# Tuning a minibinder against a BspA family protein

The target is a BspA family leucine-rich repeat surface protein from Coriobacteriia.

Target sequence: MPAIGLPSAIRTACMFRGCRSLTSLDMAGYDLHSAVDLHHMFSECWKLEQVGASTWNIPRASDVNKMFFDCQNLHEDLRHWQLTHLILADGFSLNSPGILVPDGIDNASIRRDR

Starting binder: MKHVDINSIHFQNFKLLINSMSGKPVPEKIIKDFADKLVNKYGSLDEVFEKLSGDEIGERFEEARKAQQ

Structure prediction before any mutation:
Amino acid sequence: MPAIGLPSAIRTACMFRGCRSLTSLDMAGYDLHSAVDLHHMFSECWKLEQVGASTWNIPRASDVNKMFFDCQNLHEDLRHWQLTHLILADGFSLNSPGILVPDGIDNASIRRDR
Amino acid sequence: MKHVDINSIHFQNFKLLINSMSGKPVPEKIIKDFADKLVNKYGSLDEVFEKLSGDEIGERFEEARKAQQ
Repeated sequence: MPAIGLPSAIRTACMFRGCRSLTSLDMAGYDLHSAVDLHHMFSECWKLEQVGASTWNIPRASDVNKMFFDCQNLHEDLRHWQLTHLILADGFSLNSPGILVPDGIDNASIRRDR
Repeated sequence: MKHVDINSIHFQNFKLLINSMSGKPVPEKIIKDFADKLVNKYGSLDEVFEKLSGDEIGERFEEARKAQQ
């Protein structure tokens, strides 16, 4: 399968953290199959409306702490993500009402990310 | 003096960030020159992502571009 995106990246943590004015980012269809550490990747992307994350291939994702924290305008249906190596997911989508959370992320952690 | 390998995965990540914030393609040479300066200050692109927010990286990029005018 041809690789689009960042197929060799092991770490994408903080990559777009604090891009508060960014409104659109096209990463649809990205293959992130090597990514393990994605914590805060889109943290505080206040105006981001879409990134295409529903289409990603991220089978090794382990640390997704605050990956979509405070993405107030982002709309992504992530319920089909299969996060079989998940270790850390605190605050994954806190303050991000448009994110539909995948299996394996506890709604209680969303309510109590402190 | 450190020089970023433009074929590295770390540079590919950095290039995606710069182009996304700029809203238009930035010449790769300009991105590489900027990345070299940051790596020489912070040690690596991973450290840059950890220590600077995207807005801070964008502000420094604009400052660097103005210095070349």

All structures and binding effects here are computed predictions, not measurements.

## Step 1

Suppose someone swaps binder leucine 17 to isoleucine and aspartate 46 to glutamine. Is that an upgrade? No, a predicted downgrade, so the starting design remains the baseline. Ile17 only grazes target Phe16, where leucine packs, and neutral Gln46 cannot keep the salt bridge to target Arg11. Either loss could matter.

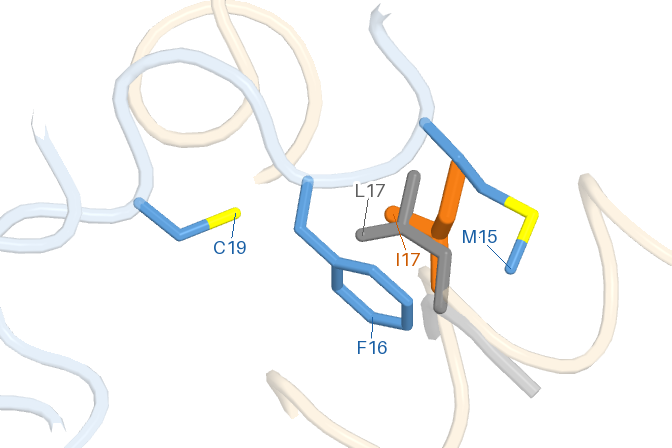
Leucine 17 to isoleucine near target Met15 and Phe16, with the old side chain gray, the new orange and target residues blue. Only one of the repeated predictions is pictured each time, with dashes for its possible hydrogen bonds; the discussion ignores those that don't recur across predictions.

## Step 2

What impact do isoleucine 9 to proline and asparagine 13 to leucine have? Predicted binding strength increases, and both swaps enter the baseline. Pro9 keeps target Ala9 but releases Ser8. Leu13 retains target Leu6 and Met15 and adds Thr12. A nonpolar side chain plausibly suits this greasy patch better than an amide, though neither swap is tested alone.

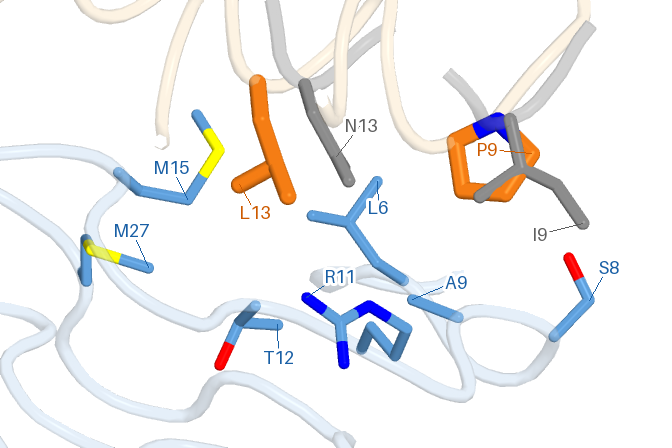
Asparagine 13 to leucine and isoleucine 9 to proline near target Leu6, Ala9, Thr12 and Met15.

## Step 3

Does the binder keep, gain or lose binding with glutamate 50 to valine, leucine 52 to alanine and aspartate 55 to asparagine? It is predicted to lose a great deal, so the baseline stands. Binder positions 49 and 50 lose their backbone hydrogen bonds to target Arg17, and Ala52 makes no lasting contact. Uncharged Asn55 forfeits the salt bridge to target Arg20, and its backbone bond moves from target Gly18 to Arg17.

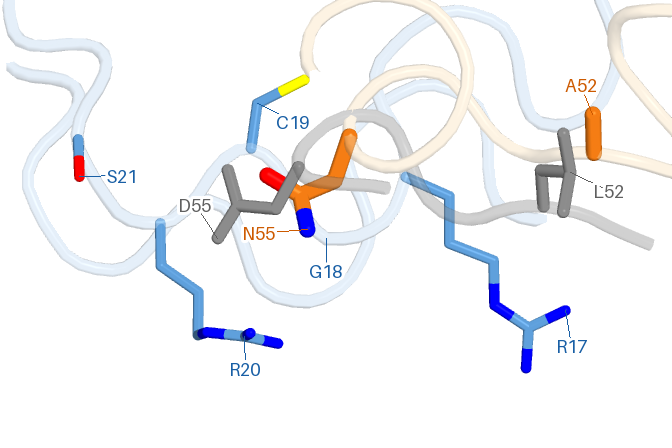
Aspartate 55 to asparagine and leucine 52 to alanine near target Arg17, Gly18 and Arg20.

## Step 4

How do glutamine 12 to asparagine, serine 20 to aspartate and phenylalanine 49 to tryptophan affect target engagement? It is predicted to be far weaker, and the swaps are dropped. Binder Gln12 and Ser20 only skim the target, whereas Phe49 rests on its Cys14 and Met15. The variant cannot be placed reliably, so contacts cannot explain the loss.

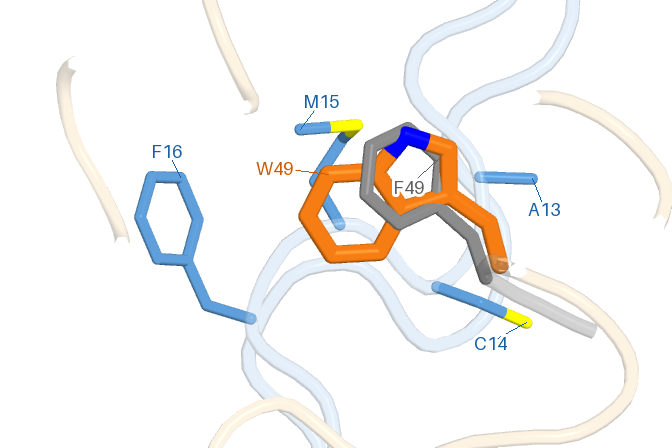
Phenylalanine 49 to tryptophan near target Cys14 and Met15, with the variant laid onto the earlier pose.

## Step 5

Would swapping leucine 16 to isoleucine and leucine 17 to aspartate be an upgrade? No, a large predicted downgrade, and both leucines stay. On the binder's first helix, Ile16 keeps target Phe16 and Leu25 but loses Met27. Asp17 still meets target Phe16, though setting a charge against that nonpolar ring is probably costly.

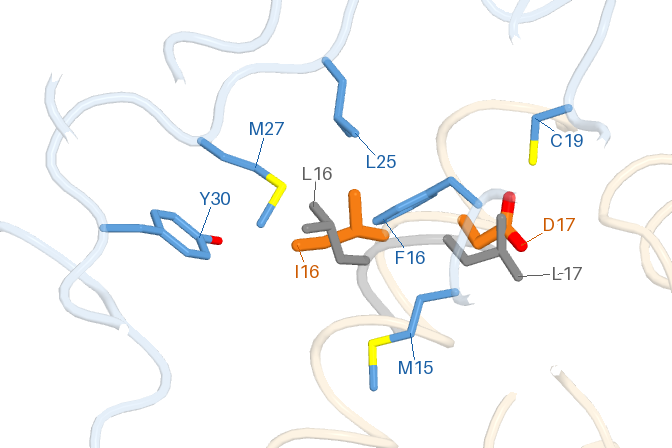
Leucine 16 to isoleucine and leucine 17 to aspartate near target Phe16, Leu25 and Met27.

## Step 6

What do leucine 13 to isoleucine, leucine 16 to phenylalanine and aspartate 55 to glutamate do to binding? Computed strength decreases sharply, leaving the baseline unchanged. Ile13 trades target Leu6 for Ala9, and the new ring trades target Leu25 for Met15 and Tyr30. Glu55 keeps the salt bridge but loses hydrogen bonds to the backbone of target Gly18 and Arg20, suggesting that length matters here.

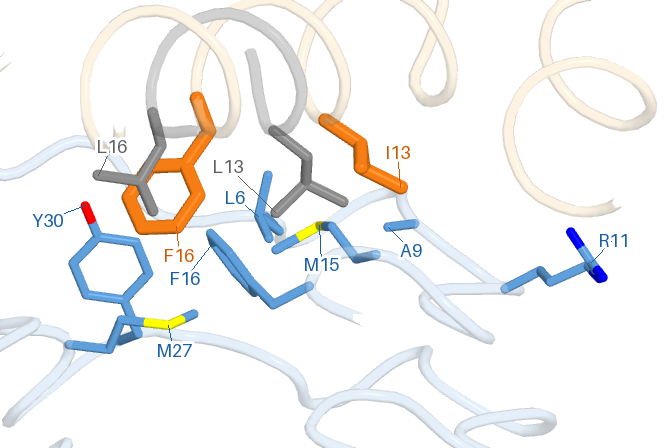
Leucine 16 to phenylalanine and leucine 13 to isoleucine near target Leu6, Met15 and Tyr30.

## Step 7

Is a variant with serine 20 to aspartate and aspartate 55 to glutamate expected to keep, gain or lose binding? It is expected to lose heavily and is set aside. Asp20 hydrogen-bonds to the backbone of target Leu22, but the binder shifts. Glu55 loses aspartate's bonds to target Gly18 and Arg20, and binder Leu16 leaves target Phe16 and Met27.

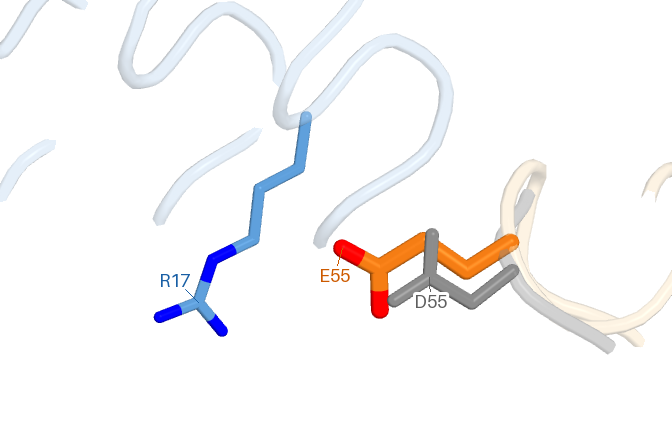
Aspartate 55 to glutamate near target Arg17, with the old binder laid onto the new pose.

## Step 8

What follows for engagement from lysine 2 to isoleucine and leucine 13 to phenylalanine? Little change is predicted, so the baseline holds. Binder position 2, in a loop, makes no steady contact either way. Phe13 keeps leucine's partners and also reaches target Met27 and Leu32, so more contact need not mean better predicted binding.

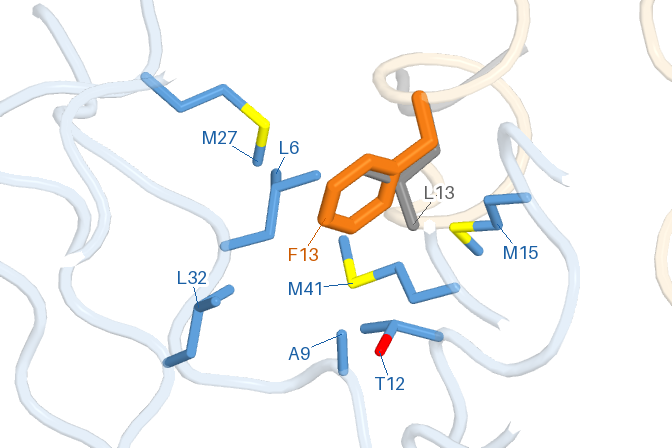
Leucine 13 to phenylalanine near target Leu6, Met15, Met27 and Leu32.

## Step 9

Suppose the swaps are leucine 16 to phenylalanine, phenylalanine 49 to tryptophan and glycine 54 to proline. Is that an upgrade? No, a steep predicted downgrade, and none is kept. Binder Gly54 bonds backbone to backbone with target Arg17. Proline, rigid and lacking an amide hydrogen, might disrupt this, but the variant has no dependable pose to confirm it.

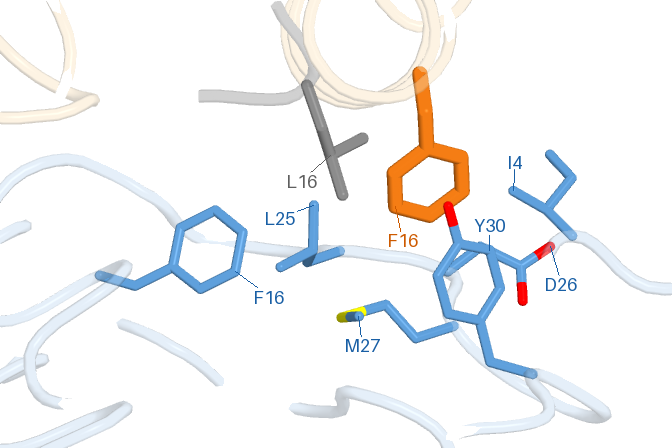
Leucine 16 to phenylalanine near target Phe16, Leu25, Met27 and Tyr30.

## Step 10

How does binding respond to proline 9 to methionine, phenylalanine 49 to methionine and glycine 54 to tyrosine? Modelled strength decreases greatly, and the baseline stays. The original residues meet target Ala9, Cys14, Met15 and Arg17 from three different helices. The variant's placement is uncertain, so the cause remains open.

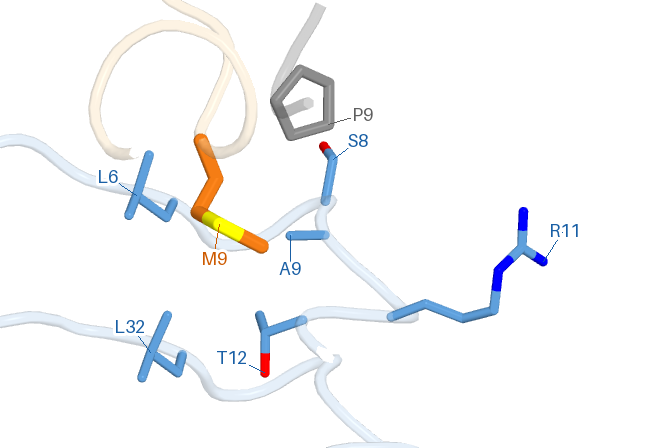
Proline 9 to methionine near target Leu6, Ser8 and Ala9.

## Step 11

With leucine 13 to methionine and arginine 65 to methionine, is binding kept, gained or lost? A gain is predicted, making this the baseline. Met13 keeps target Leu6, Thr12 and Met15, while position 65 has no stable contact before or after. Elsewhere, Pro9 gains target Ser8, Leu16 gains target Met15, and the Leu52 backbone bonds to target Arg17. Flexible Met13 may help the interface settle, though Met65 could contribute.

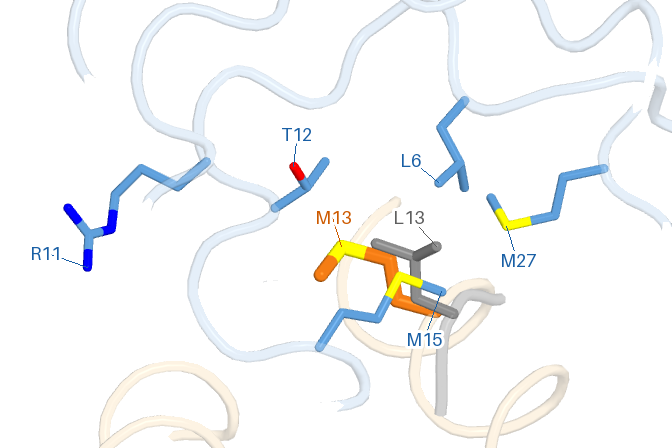
Leucine 13 to methionine near target Leu6, Thr12 and Met15.

## Step 12

What is the consequence of histidine 10 to glutamine, glycine 58 to asparagine and glutamine 68 to leucine? Predicted engagement is stronger, and all three join the baseline. His10 only brushes target Arg11, and none of the new residues touches the target steadily. Binder Met21 gains packing against target Cys19, but the contacts otherwise leave the improvement unexplained.

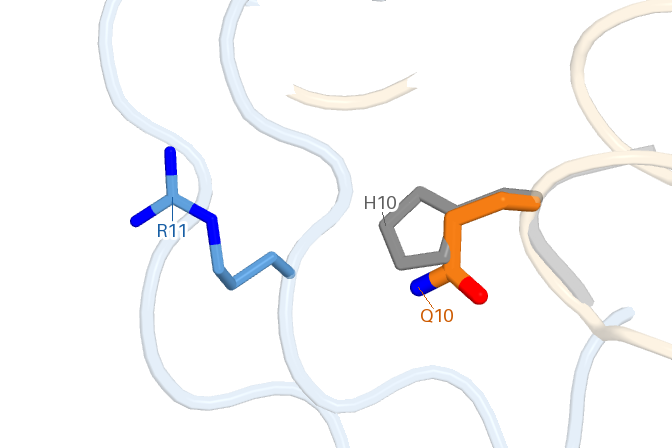
Histidine 10 to glutamine near target Arg11.

## Step 13

Would proline 9 to lysine, glutamine 10 to methionine and glutamate 50 to glutamine upgrade binding? No, they are a large predicted downgrade and are discarded. Lys9 retains target Ser8 and Ala9, and Met10 just reaches target Arg11. Gln50 keeps its backbone bond to target Arg17 but loses the hydrogen bond to target His39, which may prefer a carboxylate.

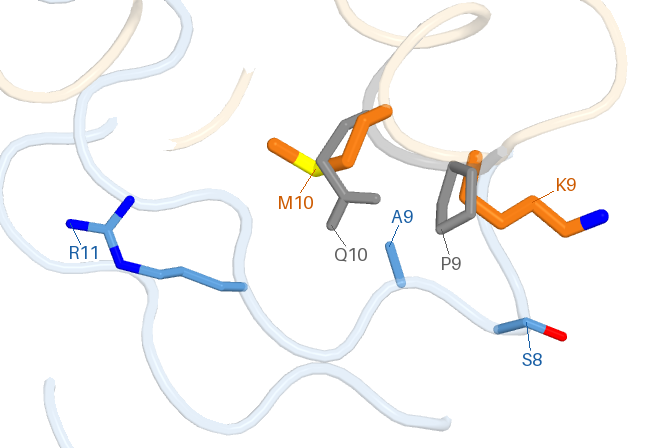
Proline 9 to lysine and glutamine 10 to methionine near target Ser8, Ala9 and Arg11.

## Step 14

What is the impact of leucine 16 to phenylalanine, aspartate 46 to glutamate and aspartate 55 to threonine? Predicted binding strength decreases, so the baseline remains. The ring keeps leucine's partners, and Thr55 preserves hydrogen bonds to target Gly18 and Arg20. The cost may lie on the third helix, where Glu46 loses the salt bridge to target Arg11 and Phe49 slips off target Cys14.

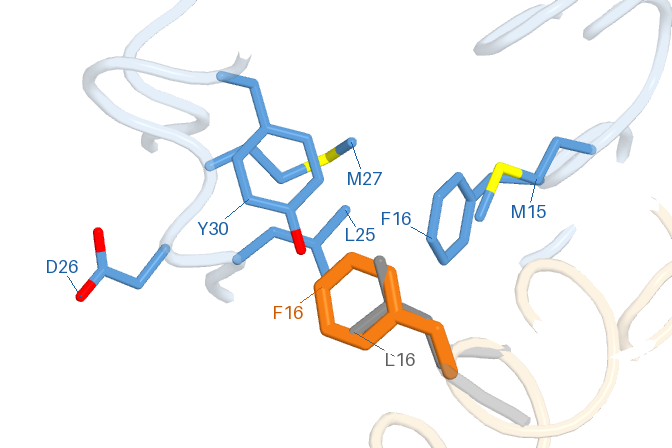
Leucine 16 to phenylalanine near target Met15, Phe16, Met27 and Tyr30.

## Step 15

Should proline 9 to serine, methionine 13 to tryptophan and leucine 17 to alanine keep, gain or lose binding? A heavy loss is expected, and none carries forward. Ser9 releases target Ser8. Trp13 spreads as far as target Tyr30, Leu32 and Met41, but binder Leu16 loses target Met15, and Ala17 offers target Phe16 less surface. The added bulk apparently does not compensate.

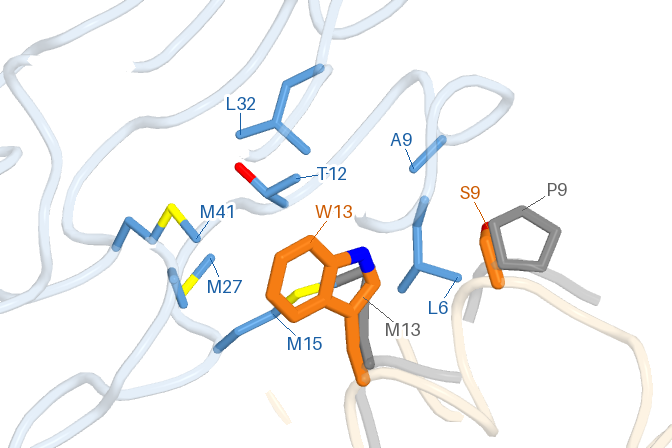
Methionine 13 to tryptophan and proline 9 to serine near target Ala9, Met15, Leu32 and Met41.

## Step 16

How does engagement fare with phenylalanine 49 to tryptophan and aspartate 55 to arginine? It is predicted to weaken, and the baseline stands. Trp49 still lies against target Cys14 and Met15, but Arg55 brings positive charge close to target Arg20, probably repelling it. Binder Asp46 and Glu50 also lose their bonds to target Arg11, Arg17 and His39.

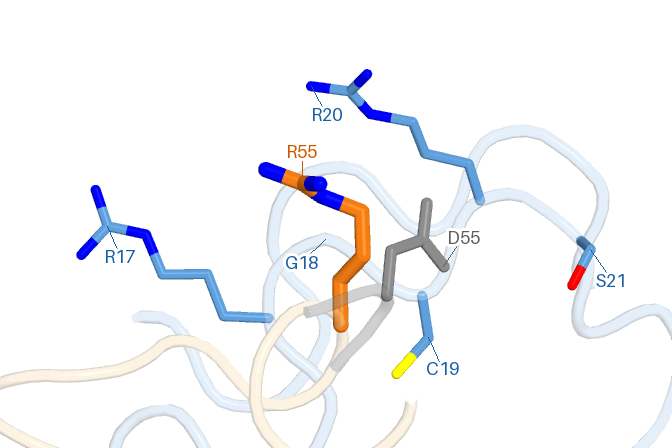
Aspartate 55 to arginine near target Arg17, Gly18 and Arg20.

## Step 17

Suppose someone swaps proline 9 to isoleucine and methionine 13 to phenylalanine. Is that an upgrade? No, a large computed downgrade, so neither stays. Ile9 keeps proline's partners, but Phe13 lacks methionine's contacts with target Arg11 and Thr12, and Glu50 loses target His39. Phenylalanine is tolerated alongside Pro9 in step 8, so losing proline may share the blame.

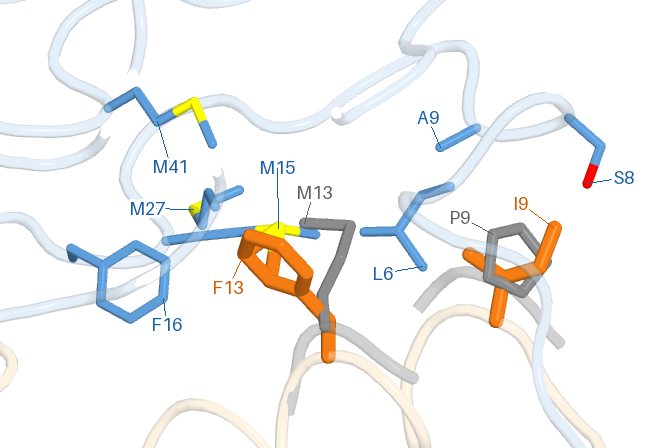
Methionine 13 to phenylalanine and proline 9 to isoleucine near target Leu6, Ser8, Ala9 and Met15.

## Step 18

What do glutamine 10 to tyrosine, methionine 13 to valine and phenylalanine 49 to serine mean for engagement? It is predicted to be much weaker, and the baseline holds. Tyr10 hardly meets target Arg11. Val13 loses target Arg11 and Thr12, Ser49 loses target Met15, and Glu50 loses target His39. The smaller side chains probably leave the interface underfilled.

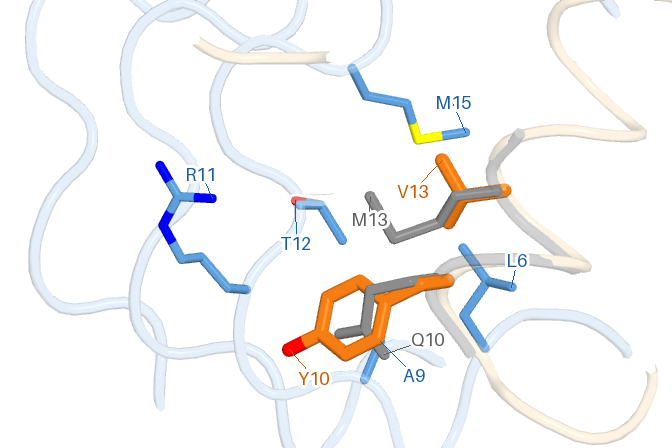
Methionine 13 to valine and glutamine 10 to tyrosine near target Arg11, Thr12 and Met15.

## What this target wants

The best design comes from step 12: MKHVDINSPQFQMFKLLINSMSGKPVPEKIIKDFADKLVNKYGSLDEVFEKLSGDEINERFEEAMKALQ

It carries Pro9, Gln10, Met13, Asn58, Met65 and Leu68. Its interface is confidently modelled, and its predicted binding is far better than the start's.

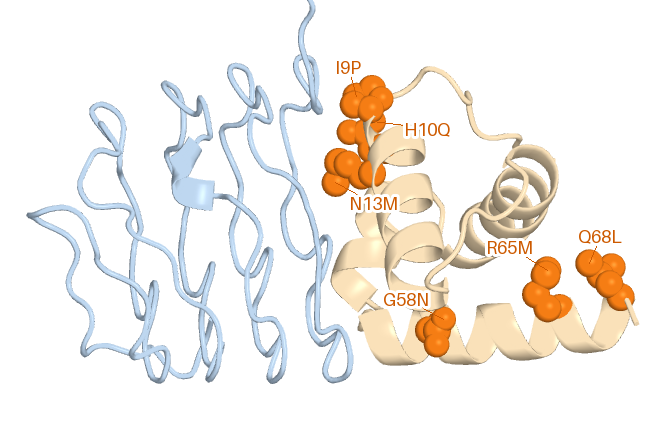
The final complex, with the target pale blue, the binder pale orange and side chains that differ from the start as orange spheres.

On the binder's first helix, the predictions favor a nonpolar face against the target's loops: Pro9 on target Ser8 and Ala9, flexible Met13 on target Leu6, Thr12 and Met15, Leu16 and Leu17 around target Phe16, and Met21 on target Cys19.

Farther along, they favor Phe49 over target Cys14 and Met15, with acidic Asp46 and Glu50 facing target Arg11 and His39. The binder backbone at 49, 50, 52 and 54 holds target Arg17, while short, acidic Asp55 bonds to the backbone of target Gly18 and Arg20.

The predictions disfavor designs with a charge at binder position 17, aspartate at 20, beta-branched residues at 13, 16 or 17, phenylalanine at 16, or replacements for Asp46, Phe49, Glu50, Gly54 or Asp55. Because every step combines swaps, each single-position preference remains an inference.